Designing a minibinder against KdsC

The target is the 3-deoxy-D-manno-octulosonate 8-phosphate phosphatase KdsC from unclassified Elusimicrobiota.

Target sequence: MKKTIISKAKKVRLIATDVDGVLTDGSIIIRESGEEVKTWNVKDGLGLYLAKRSGDGIKFAWITGRKSRQVKERAKDMGIDILVQDCMKKRDAMETIIKKLKITPEEVIYIGDDLVDIPVFRYVGLSACPKDAPMEVKREATFIASCEGGKGILREVVELVLKSRGLWEKATRGYI

Starting binder: MKKKTKFLVVEGRDKDGRPSIEIFGLFKSEEERKEAIEEWEEFAKENNIKDRKMEIIEVESDD

This is the structural model for those sequences.
């Protein structure tokens, strides 16, 4: 991991992410009733738990262009601090979050997987995309995550931030 | 002249005392706004989200 990425990760106070194609693999499963089903990766759940154990006070936000009770329930179960749904203007949503939290763009890492996320990449201090993101997205992100969408990217980013601050051992004490 | 976008920010405290914040974008009508607030209030009651409050935050949009 490049030293400049580690230096920026030390400043992070907010980990923000898109949902579909990042926390999920981007698949759409449509039941005969018309209901959409999302699948979540348990590694991301443990990632948030480890962040809380670290005592670092890192906030988490999800931004999605869709509206879903399922996303709202998952966000509550994981203890996500901020949820933005039904918003295609993701950069504006990000600025709103930044104002609400009274932080700066340099204190944010954003995880996104597609073209609609690029305006946010250009606004925040640090950005990441999954390994399977389109070329245009990979060119704009600060770094490319080691896993594909839905395979634990949020966990990977949490690990980066905690390690950059020397908090990984504290967060994992009792497990390793 | 730059366009301003208004976001409705609703906040409460979950069962662990942590902030639970939801942010809604621009509404097309006052009725749509009222419906979103009512829906959030029902969800908050069902999930024991307390100390609820709301505010408007404006941001400048390039569009």
């Amino acid at each position: 991991m490049k030293k400049t990425i580690i230096s920026k990760a030390k400043k992070v106070r907010l980990i923000a992410t898109d949902v579909d194609g990042v926390l999920t693999d981007g698949s759409i499963i449509i039941r005969e009733s018309g209901e959409e089903v999302k699948t979540w990766n348990v590694k991301d759940g443990l990632g948030l738990y480890l962040a809380k154990r670290s005592g670092d006070g890192i906030k988490f936000a999800w931004i999605t262009g869709r509206k879903s009770r399922q996303v709202k329930e998952r966000a509550k179960d994981m203890g996500i601090d901020i949820l933005v749904q039904d918003c295609m203007k993701k950069r504006d949503a990000m600025e709103t979050i930044i104002k609400k939290l009274k932080i700066t763009p340099e204190e944010v890492i954003y995880i996104g997987d597609d073209l609609v996320d690029i305006p946010v990449f250009r606004y925040v201090g640090l950005s990441a995309c999954p390994k399977d993101a389109p070329m245009e997205v990979k060119r704009e992100a600060t770094f490319i995550a080691s896993c594909e969408g839905g395979k634990g990217i949020l966990r990977e980013v949490v690990e980066l931030v905690l390690k950059s601050r020397g908090l990984w051992e504290k967060a994992t004490r009792g497990y390793i | 002249m730059k366009k301003k976008t208004k976001f409705l920010v609703v906040e409460g405290r979950d069962k662990d005392g942590r902030p639970s914040i939801e942010i809604f974008g621009l509404f097309k009508s006052e009725e749509e706004r009222k419906e979103a607030i009512e829906e959030w209030e029902e969800f908050a009651k069902e999930n024991n989200i307390k100390d609820r409050k709301m505010e408007i935050i404006e941001v400048e949009s390039d569009d």

Nothing here is measured: every structure and outcome is a computed prediction.

The first round changes the binder's arginine 18 to lysine, phenylalanine 43 to tryptophan and isoleucine 49 to tyrosine. Arg18 lies near the target's like-charged Lys52, helical Phe43 rests on target Arg69, Lys72 and Lys76, and Ile49 has no lasting contact. Would one anticipate weaker binding than at the start?

Prediction: No, better, and this variant becomes the reference, the design on which later rounds build. Lys18 forms a salt bridge with target Asp81 and a hydrogen bond to the Gly79 backbone. Trp43 adds a hydrogen bond to target Glu73, while Tyr49 grazes Lys76. Trading repulsion for attraction plausibly helps, though the substitutions are not tested separately.

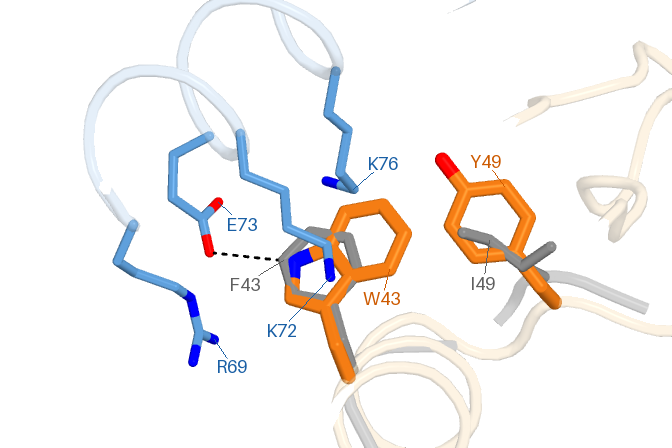
Phenylalanine 43 to tryptophan and isoleucine 49 to tyrosine by target Arg69, Lys72, Glu73 and Lys76, with old side chains gray, new ones orange and target residues blue. Throughout, dashed lines are the polar contacts of just the one model drawn; a bond that most other predictions lack is treated as absent in the text.

Next come asparagine 47 to glutamine, glutamate 55 to isoleucine and serine 61 to asparagine. The original residues hydrogen-bond to target Lys76, pair with Lys100 and hydrogen-bond to Asp92, respectively. Does the variant hold on as well?

Prediction: No, less well, so the reference stays. Asn61 preserves its bond, but Gln47 only leans on target Lys76, and uncharged Ile55 cannot pair with Lys100. The lost polar interactions may explain the decline.

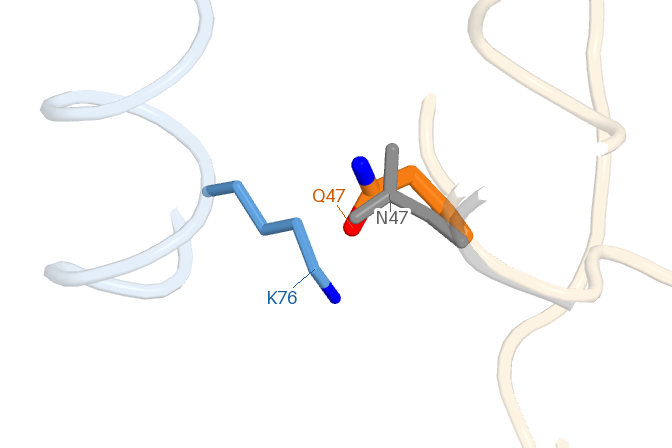
Asparagine 47 to glutamine beside target Lys76.

Now take tryptophan 40 to glycine, asparagine 47 to glutamate and valine 59 to histidine. Trp40 skims target Lys72, Asn47 bonds to Lys76, and Val59 sits against Asp92, Glu95, Thr96 and Lys99. How does this compare with the reference?

Prediction: It probably falls far short, with no reliable binding pose. Glycine may destabilize the binder's helix, and histidine may fit poorly against the target's.

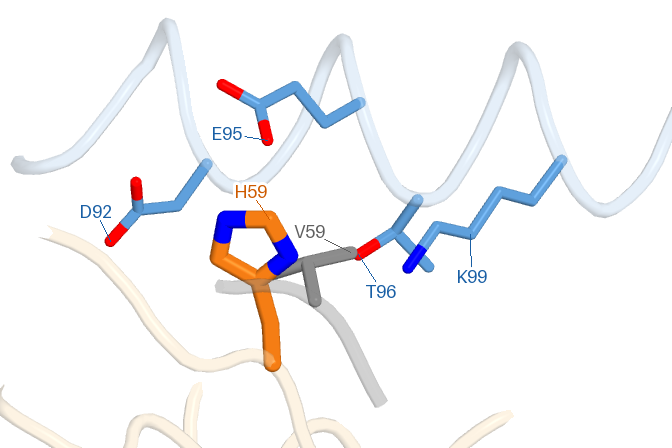
Valine 59 to histidine near target Asp92, Glu95, Thr96 and Lys99.

Binder Glu39 and Glu55 form salt bridges with target Lys67 and Lys100, and Ser61 bonds to Asp92. With glutamate 39 to lysine, glutamate 55 to glutamine and serine 61 to valine, would binding strengthen?

Prediction: No, it would weaken sharply. Val61 settles against target Arg91, Asp92 and Glu95, but both bridges vanish, as does that of binder Lys18. The target's lysines seem to favor acidic partners.

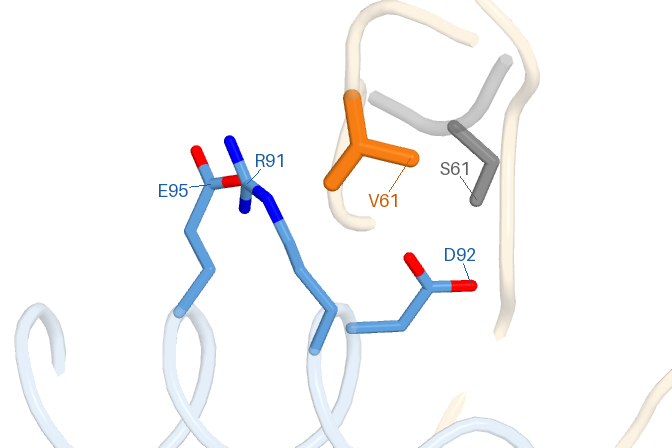
Serine 61 to valine near target Arg91, Asp92 and Glu95.

Consider lysine 18 to arginine, tyrosine 49 to asparagine and serine 61 to asparagine. Lys18 engages target Gly79 and Asp81, Tyr49 grazes Lys76, and Ser61 bonds to Asp92. Should we expect weaker binding?

Prediction: Yes, much weaker. Asn61 keeps its bond, but Asn49 loses touch and Arg18 again approaches target Lys52. Binder Glu39 also loses its bridge. At position 18, positive charge apparently is not enough; where it lands matters.

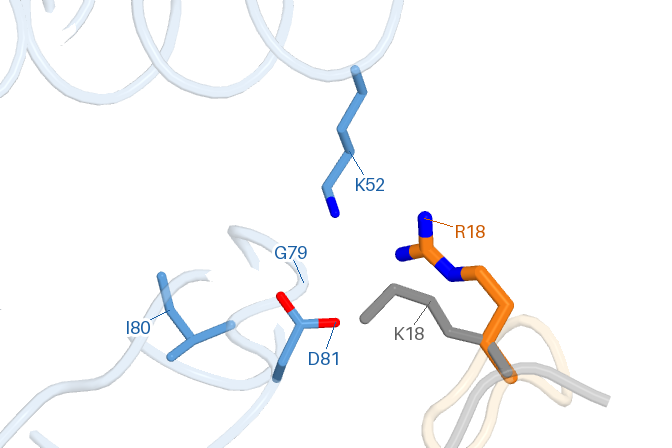
Lysine 18 to arginine near target Lys52, Gly79 and Asp81.

This round makes phenylalanine 7 to tyrosine, glutamate 22 to threonine and valine 59 to glutamate. Phe7 nestles against target Cys87, Asp92, Ala93 and Thr96, Glu22 pairs with Lys72, and Val59 lies by Asp92 and Glu95. Does the binder keep its grip?

Prediction: No, it does far worse and finds no dependable pose. Possible causes are a hydroxyl crowding a snug site, a lost salt bridge and an acid placed beside the target's acids.

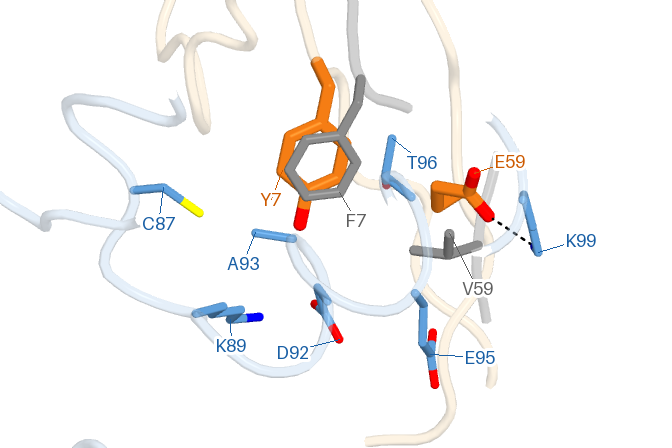
Phenylalanine 7 to tyrosine and valine 59 to glutamate near target Cys87, Asp92, Glu95 and Thr96.

Binder Ser20, on the second strand, only brushes target Asp81. How does serine 20 to valine measure up?

Prediction: It probably outperforms the reference, and replaces it. Val20 also just brushes target Asp81, while binder Trp43 swaps its bond to Glu73 for packing. The contacts hardly explain the gain, but valine favors strands and may steady this one.

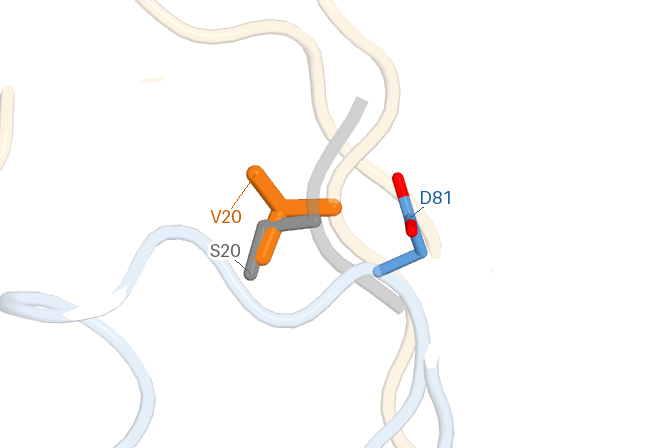
Serine 20 to valine beside target Asp81.

On the same strand, Ile23 touches target Ile82, Val84, Thr96 and Ile97 and pairs its backbone with Leu83. Would isoleucine 23 to valine tighten binding?

Prediction: No, binding would stay about the same, so isoleucine remains. Val23 keeps the backbone pairing and target Val84 but misses the other side chains. A smaller hydrophobic residue that suits a strand appears sufficient.

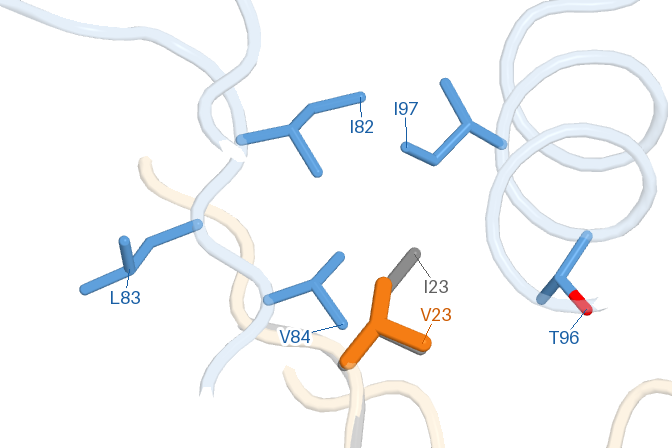
Isoleucine 23 to valine among target Ile82, Leu83, Val84, Thr96 and Ile97.

Next are isoleucine 21 to leucine, glutamate 22 to serine and glutamate 46 to proline. Ile21 pairs its backbone with target Asp81 and Leu83 and touches Ile82 and Lys100, while the glutamates bridge to Lys72 and Arg69. Would one anticipate a loss in binding?

Prediction: Yes, a large one. Leu21 retains the contacts, but both salt bridges disappear, which probably hurts. Proline may also distort the binder's helix.

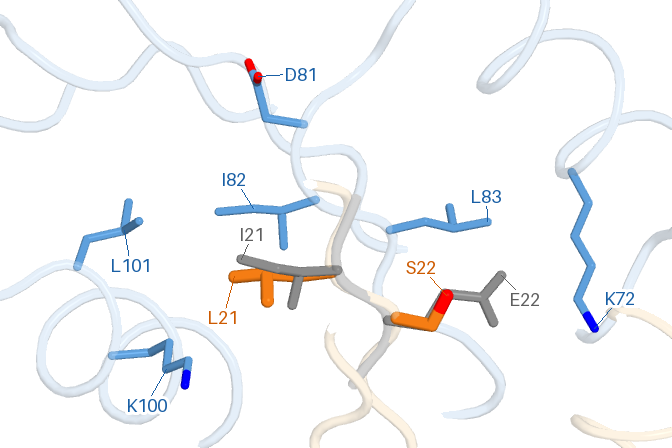
Isoleucine 21 to leucine and glutamate 22 to serine near target Lys72, Asp81, Ile82, Leu83 and Lys100.

Now try glutamate 22 to aspartate, isoleucine 57 to valine and glutamate 60 to aspartate. Glu22 pairs with target Lys72, Ile57 covers Thr96, Lys99 and Lys100, and Glu60 skims Arg91, Asp92 and Glu95. Does the variant hold on as firmly?

Prediction: No, less firmly. Asp60 changes little, but Asp22 no longer bridges to target Lys72, and Val57 retains only Thr96. The shorter side chains seem to lack reach.

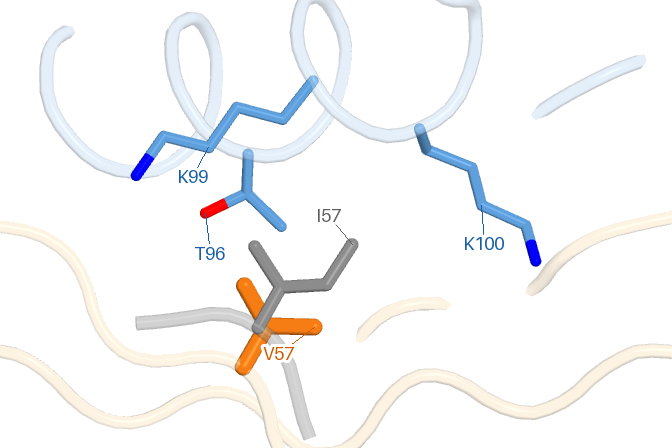
Isoleucine 57 to valine near target Thr96, Lys99 and Lys100.

Binder Ile57, on the third strand, still covers target Thr96, Lys99 and Lys100. How does isoleucine 57 to tyrosine fare?

Prediction: It probably matches the reference, and is not adopted. The ring meets the same residues, suggesting that this site has room for bulk without rewarding it.

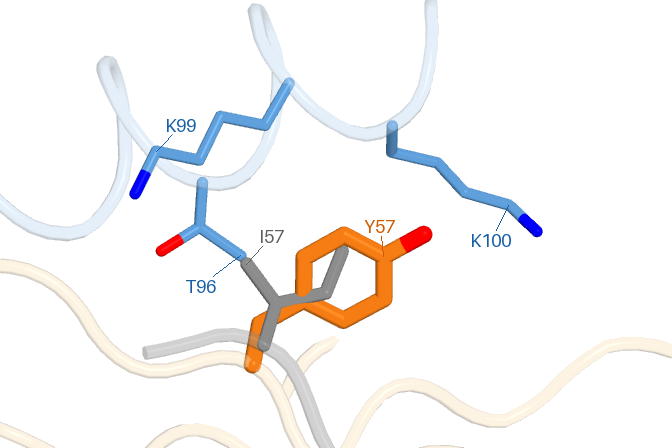
Isoleucine 57 to tyrosine against target Thr96, Lys99 and Lys100.

Suppose the binder carries phenylalanine 7 to tyrosine, glutamate 22 to arginine and isoleucine 57 to methionine. Phe7 and Ile57 both lean on the target helix around Thr96, and Glu22 pairs with Lys72. Would binding improve?

Prediction: No, it would fall steeply, leaving no trustworthy pose. Arginine would face target Lys72 with a like charge. Tyr7 again appears in a variant without a settled pose, though never alone.

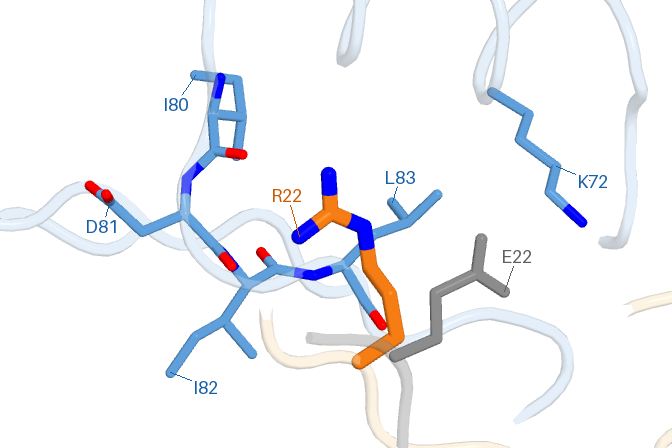
Glutamate 22 to arginine, overlaid on the earlier design's pose, near target Lys72 and Leu83.

Take lysine 18 to histidine, glutamate 55 to tyrosine and valine 59 to threonine. The first two residues bridge to target Asp81 and Lys100, and Val59 touches Asp92, Glu95, Thr96 and Lys99. Is weaker binding to be expected?

Prediction: Yes, far weaker. His18 disengages, Tyr55 offers target Lys100 only a hydrogen bond, and Thr59 keeps just Glu95 and Thr96. Lost charge pairing and thinner packing probably add up.

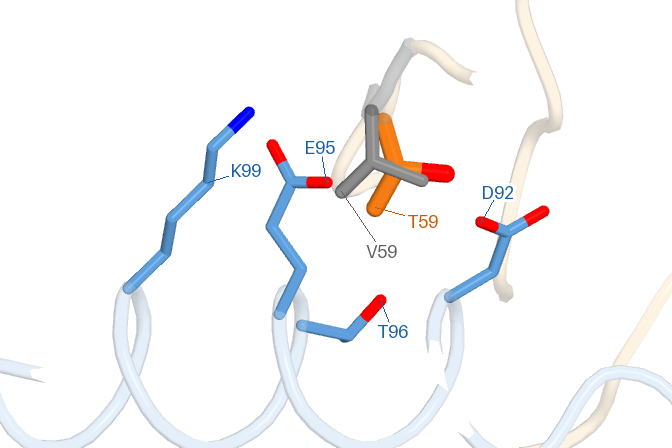
Valine 59 to threonine near target Asp92, Glu95, Thr96 and Lys99.

Toward the binder's ends come threonine 5 to serine, glutamate 60 to proline and aspartate 62 to serine. Thr5 grazes target Lys89 and Asp92, Glu60 skims Arg91, Asp92 and Glu95, and Asp62 has no stable contact. Does the variant hold on as well?

Prediction: Yes, and even better, making it the new reference. Ser5 hydrogen-bonds to target Asp92, as does Ser62 through both backbone and side chain, although Ser61 lets go. Pro60 makes only slight contact. Adding donors and removing acids near this acidic patch may both help.

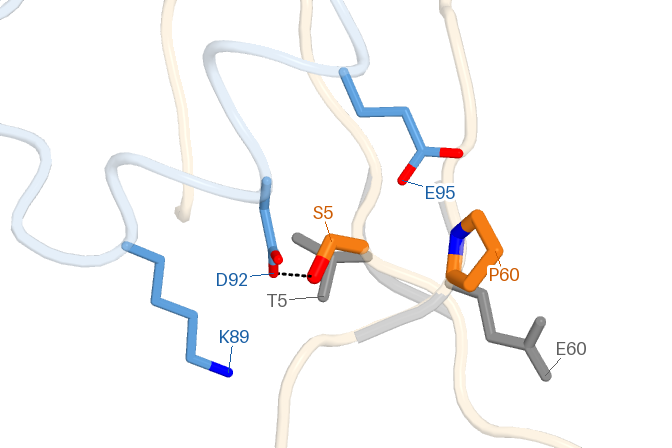
Threonine 5 to serine and glutamate 60 to proline near target Lys89, Asp92 and Glu95.

Consider lysine 18 to isoleucine, isoleucine 23 to arginine and valine 59 to tryptophan. Lys18 pairs with target Asp81, Ile23 sits among Ile82, Val84 and Ile97, and Val59 rests on the helix around Thr96. How does this compare?

Prediction: It probably does far worse, and no convincing pose emerges. Isoleucine cannot form the salt bridge, arginine would push charge into a hydrophobic patch, and tryptophan may be too large.

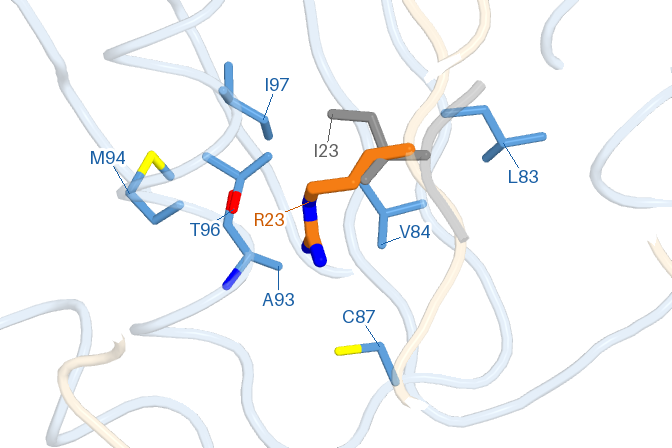
Isoleucine 23 to arginine, overlaid on the earlier design's pose, near target Val84, Ala93, Thr96 and Ile97.

Binder Ile23 fills that hydrophobic patch, Leu26 leans on target Lys89, and Val59 lies along the target helix. With isoleucine 23 to threonine, leucine 26 to tyrosine and valine 59 to alanine, would binding strengthen?

Prediction: No, it would weaken greatly, with the pose left uncertain. Threonine is about the size of the tolerated valine, so its polarity is a suspect, but alanine's reduced surface or the tyrosine could also be responsible.

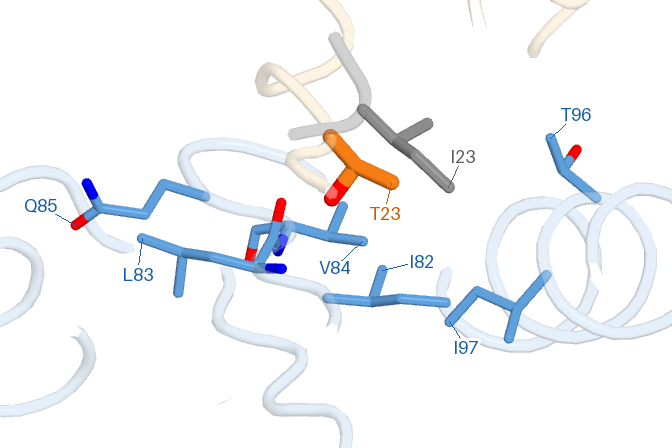
Isoleucine 23 to threonine, overlaid on the earlier design's pose, near target Ile82, Val84, Thr96 and Ile97.

Now isoleucine 21 to leucine comes alone. Ile21 bonds to the target's Asp81 and Leu83 backbone and touches Ile82 and Lys100. Would one anticipate poorer binding?

Prediction: Yes, poorer. Leu21 makes the same contacts, so they offer no explanation. Isoleucine, which branches close to the backbone, may better support the paired strand.

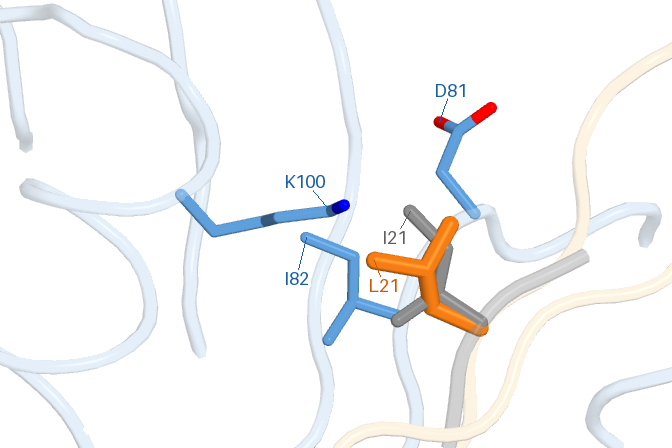
Isoleucine 21 to leucine near target Asp81, Ile82 and Lys100.

Next are phenylalanine 7 to isoleucine, glutamate 46 to aspartate and glutamate 58 to methionine. Phe7 meets target Cys87, Asp92, Ala93 and Thr96, Glu46 bridges to Arg69, and Glu58 has a backbone hydrogen bond to Lys99. Is the grip preserved?

Prediction: No, it is much looser. Ile7 reaches only target Asp92, Asp46 and Met58 disengage, and binder Ser5 loses its bond. The ring's breadth and glutamate's length probably both matter.

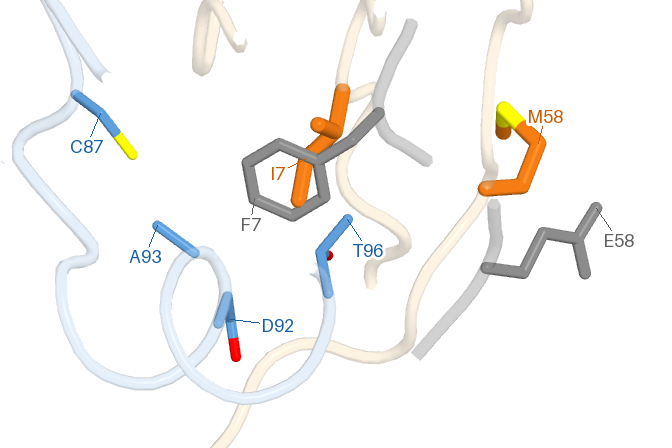
Phenylalanine 7 to isoleucine and glutamate 58 to methionine, with target Cys87, Asp92, Ala93 and Thr96.

Binder Ser62 hydrogen-bonds to target Asp92. How does serine 62 to leucine compare with the reference?

Prediction: It probably underperforms, and serine stays. Leu62 rests on target Arg91 but gives up the bonds to Asp92, apparently a poor exchange.

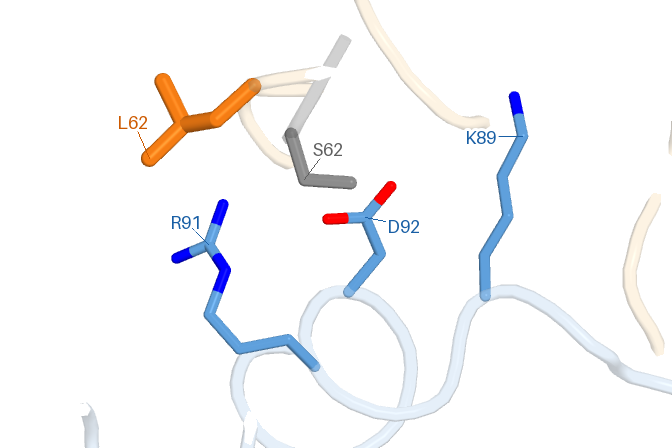
Serine 62 to leucine near target Lys89, Arg91 and Asp92.

The best design is therefore the last reference, carrying Ser5, Lys18, Val20, Trp43, Tyr49, Pro60 and Ser62. It is predicted to bind far better than the start, with a confidently modelled interface.

Final binder: MKKKSKFLVVEGRDKDGKPVIEIFGLFKSEEERKEAIEEWEEWAKENNYKDRKMEIIEVPSSD

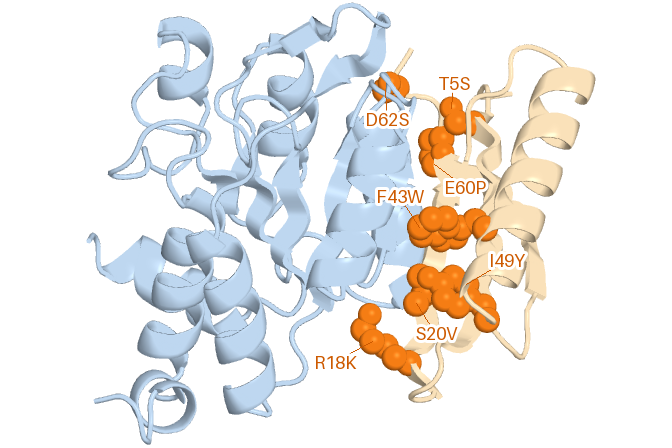
The final complex, with the target pale blue, the binder pale orange and side chains that differ from the start as orange spheres.

The predictions favor a binder strand that pairs with the target backbone at Asp81 and Leu83, with valine at 20, isoleucine at 21, and isoleucine or valine at 23. Against the target helix around Thr96, they favor phenylalanine at 7, valine at 59, and isoleucine or tyrosine at 57. Tryptophan at 43 covers target Arg69, Lys72, Glu73 and Lys76.

Around this core, the preferred design places glutamates at 22, 39, 46 and 55 opposite target Lys72, Lys67, Arg69 and Lys100. Lysine at 18 meets target Asp81, asparagine at 47 bonds to Lys76, and serines at 5 and 62 bond to Asp92.

The predictions argue against leucine at 21 or 62. Less certainly, since these substitutions come in groups, they discourage shortening, neutralizing or reversing those glutamates, putting polar residues at 23, replacing Phe7, Lys18 or Val59, and introducing glycine or proline into the binder's helix.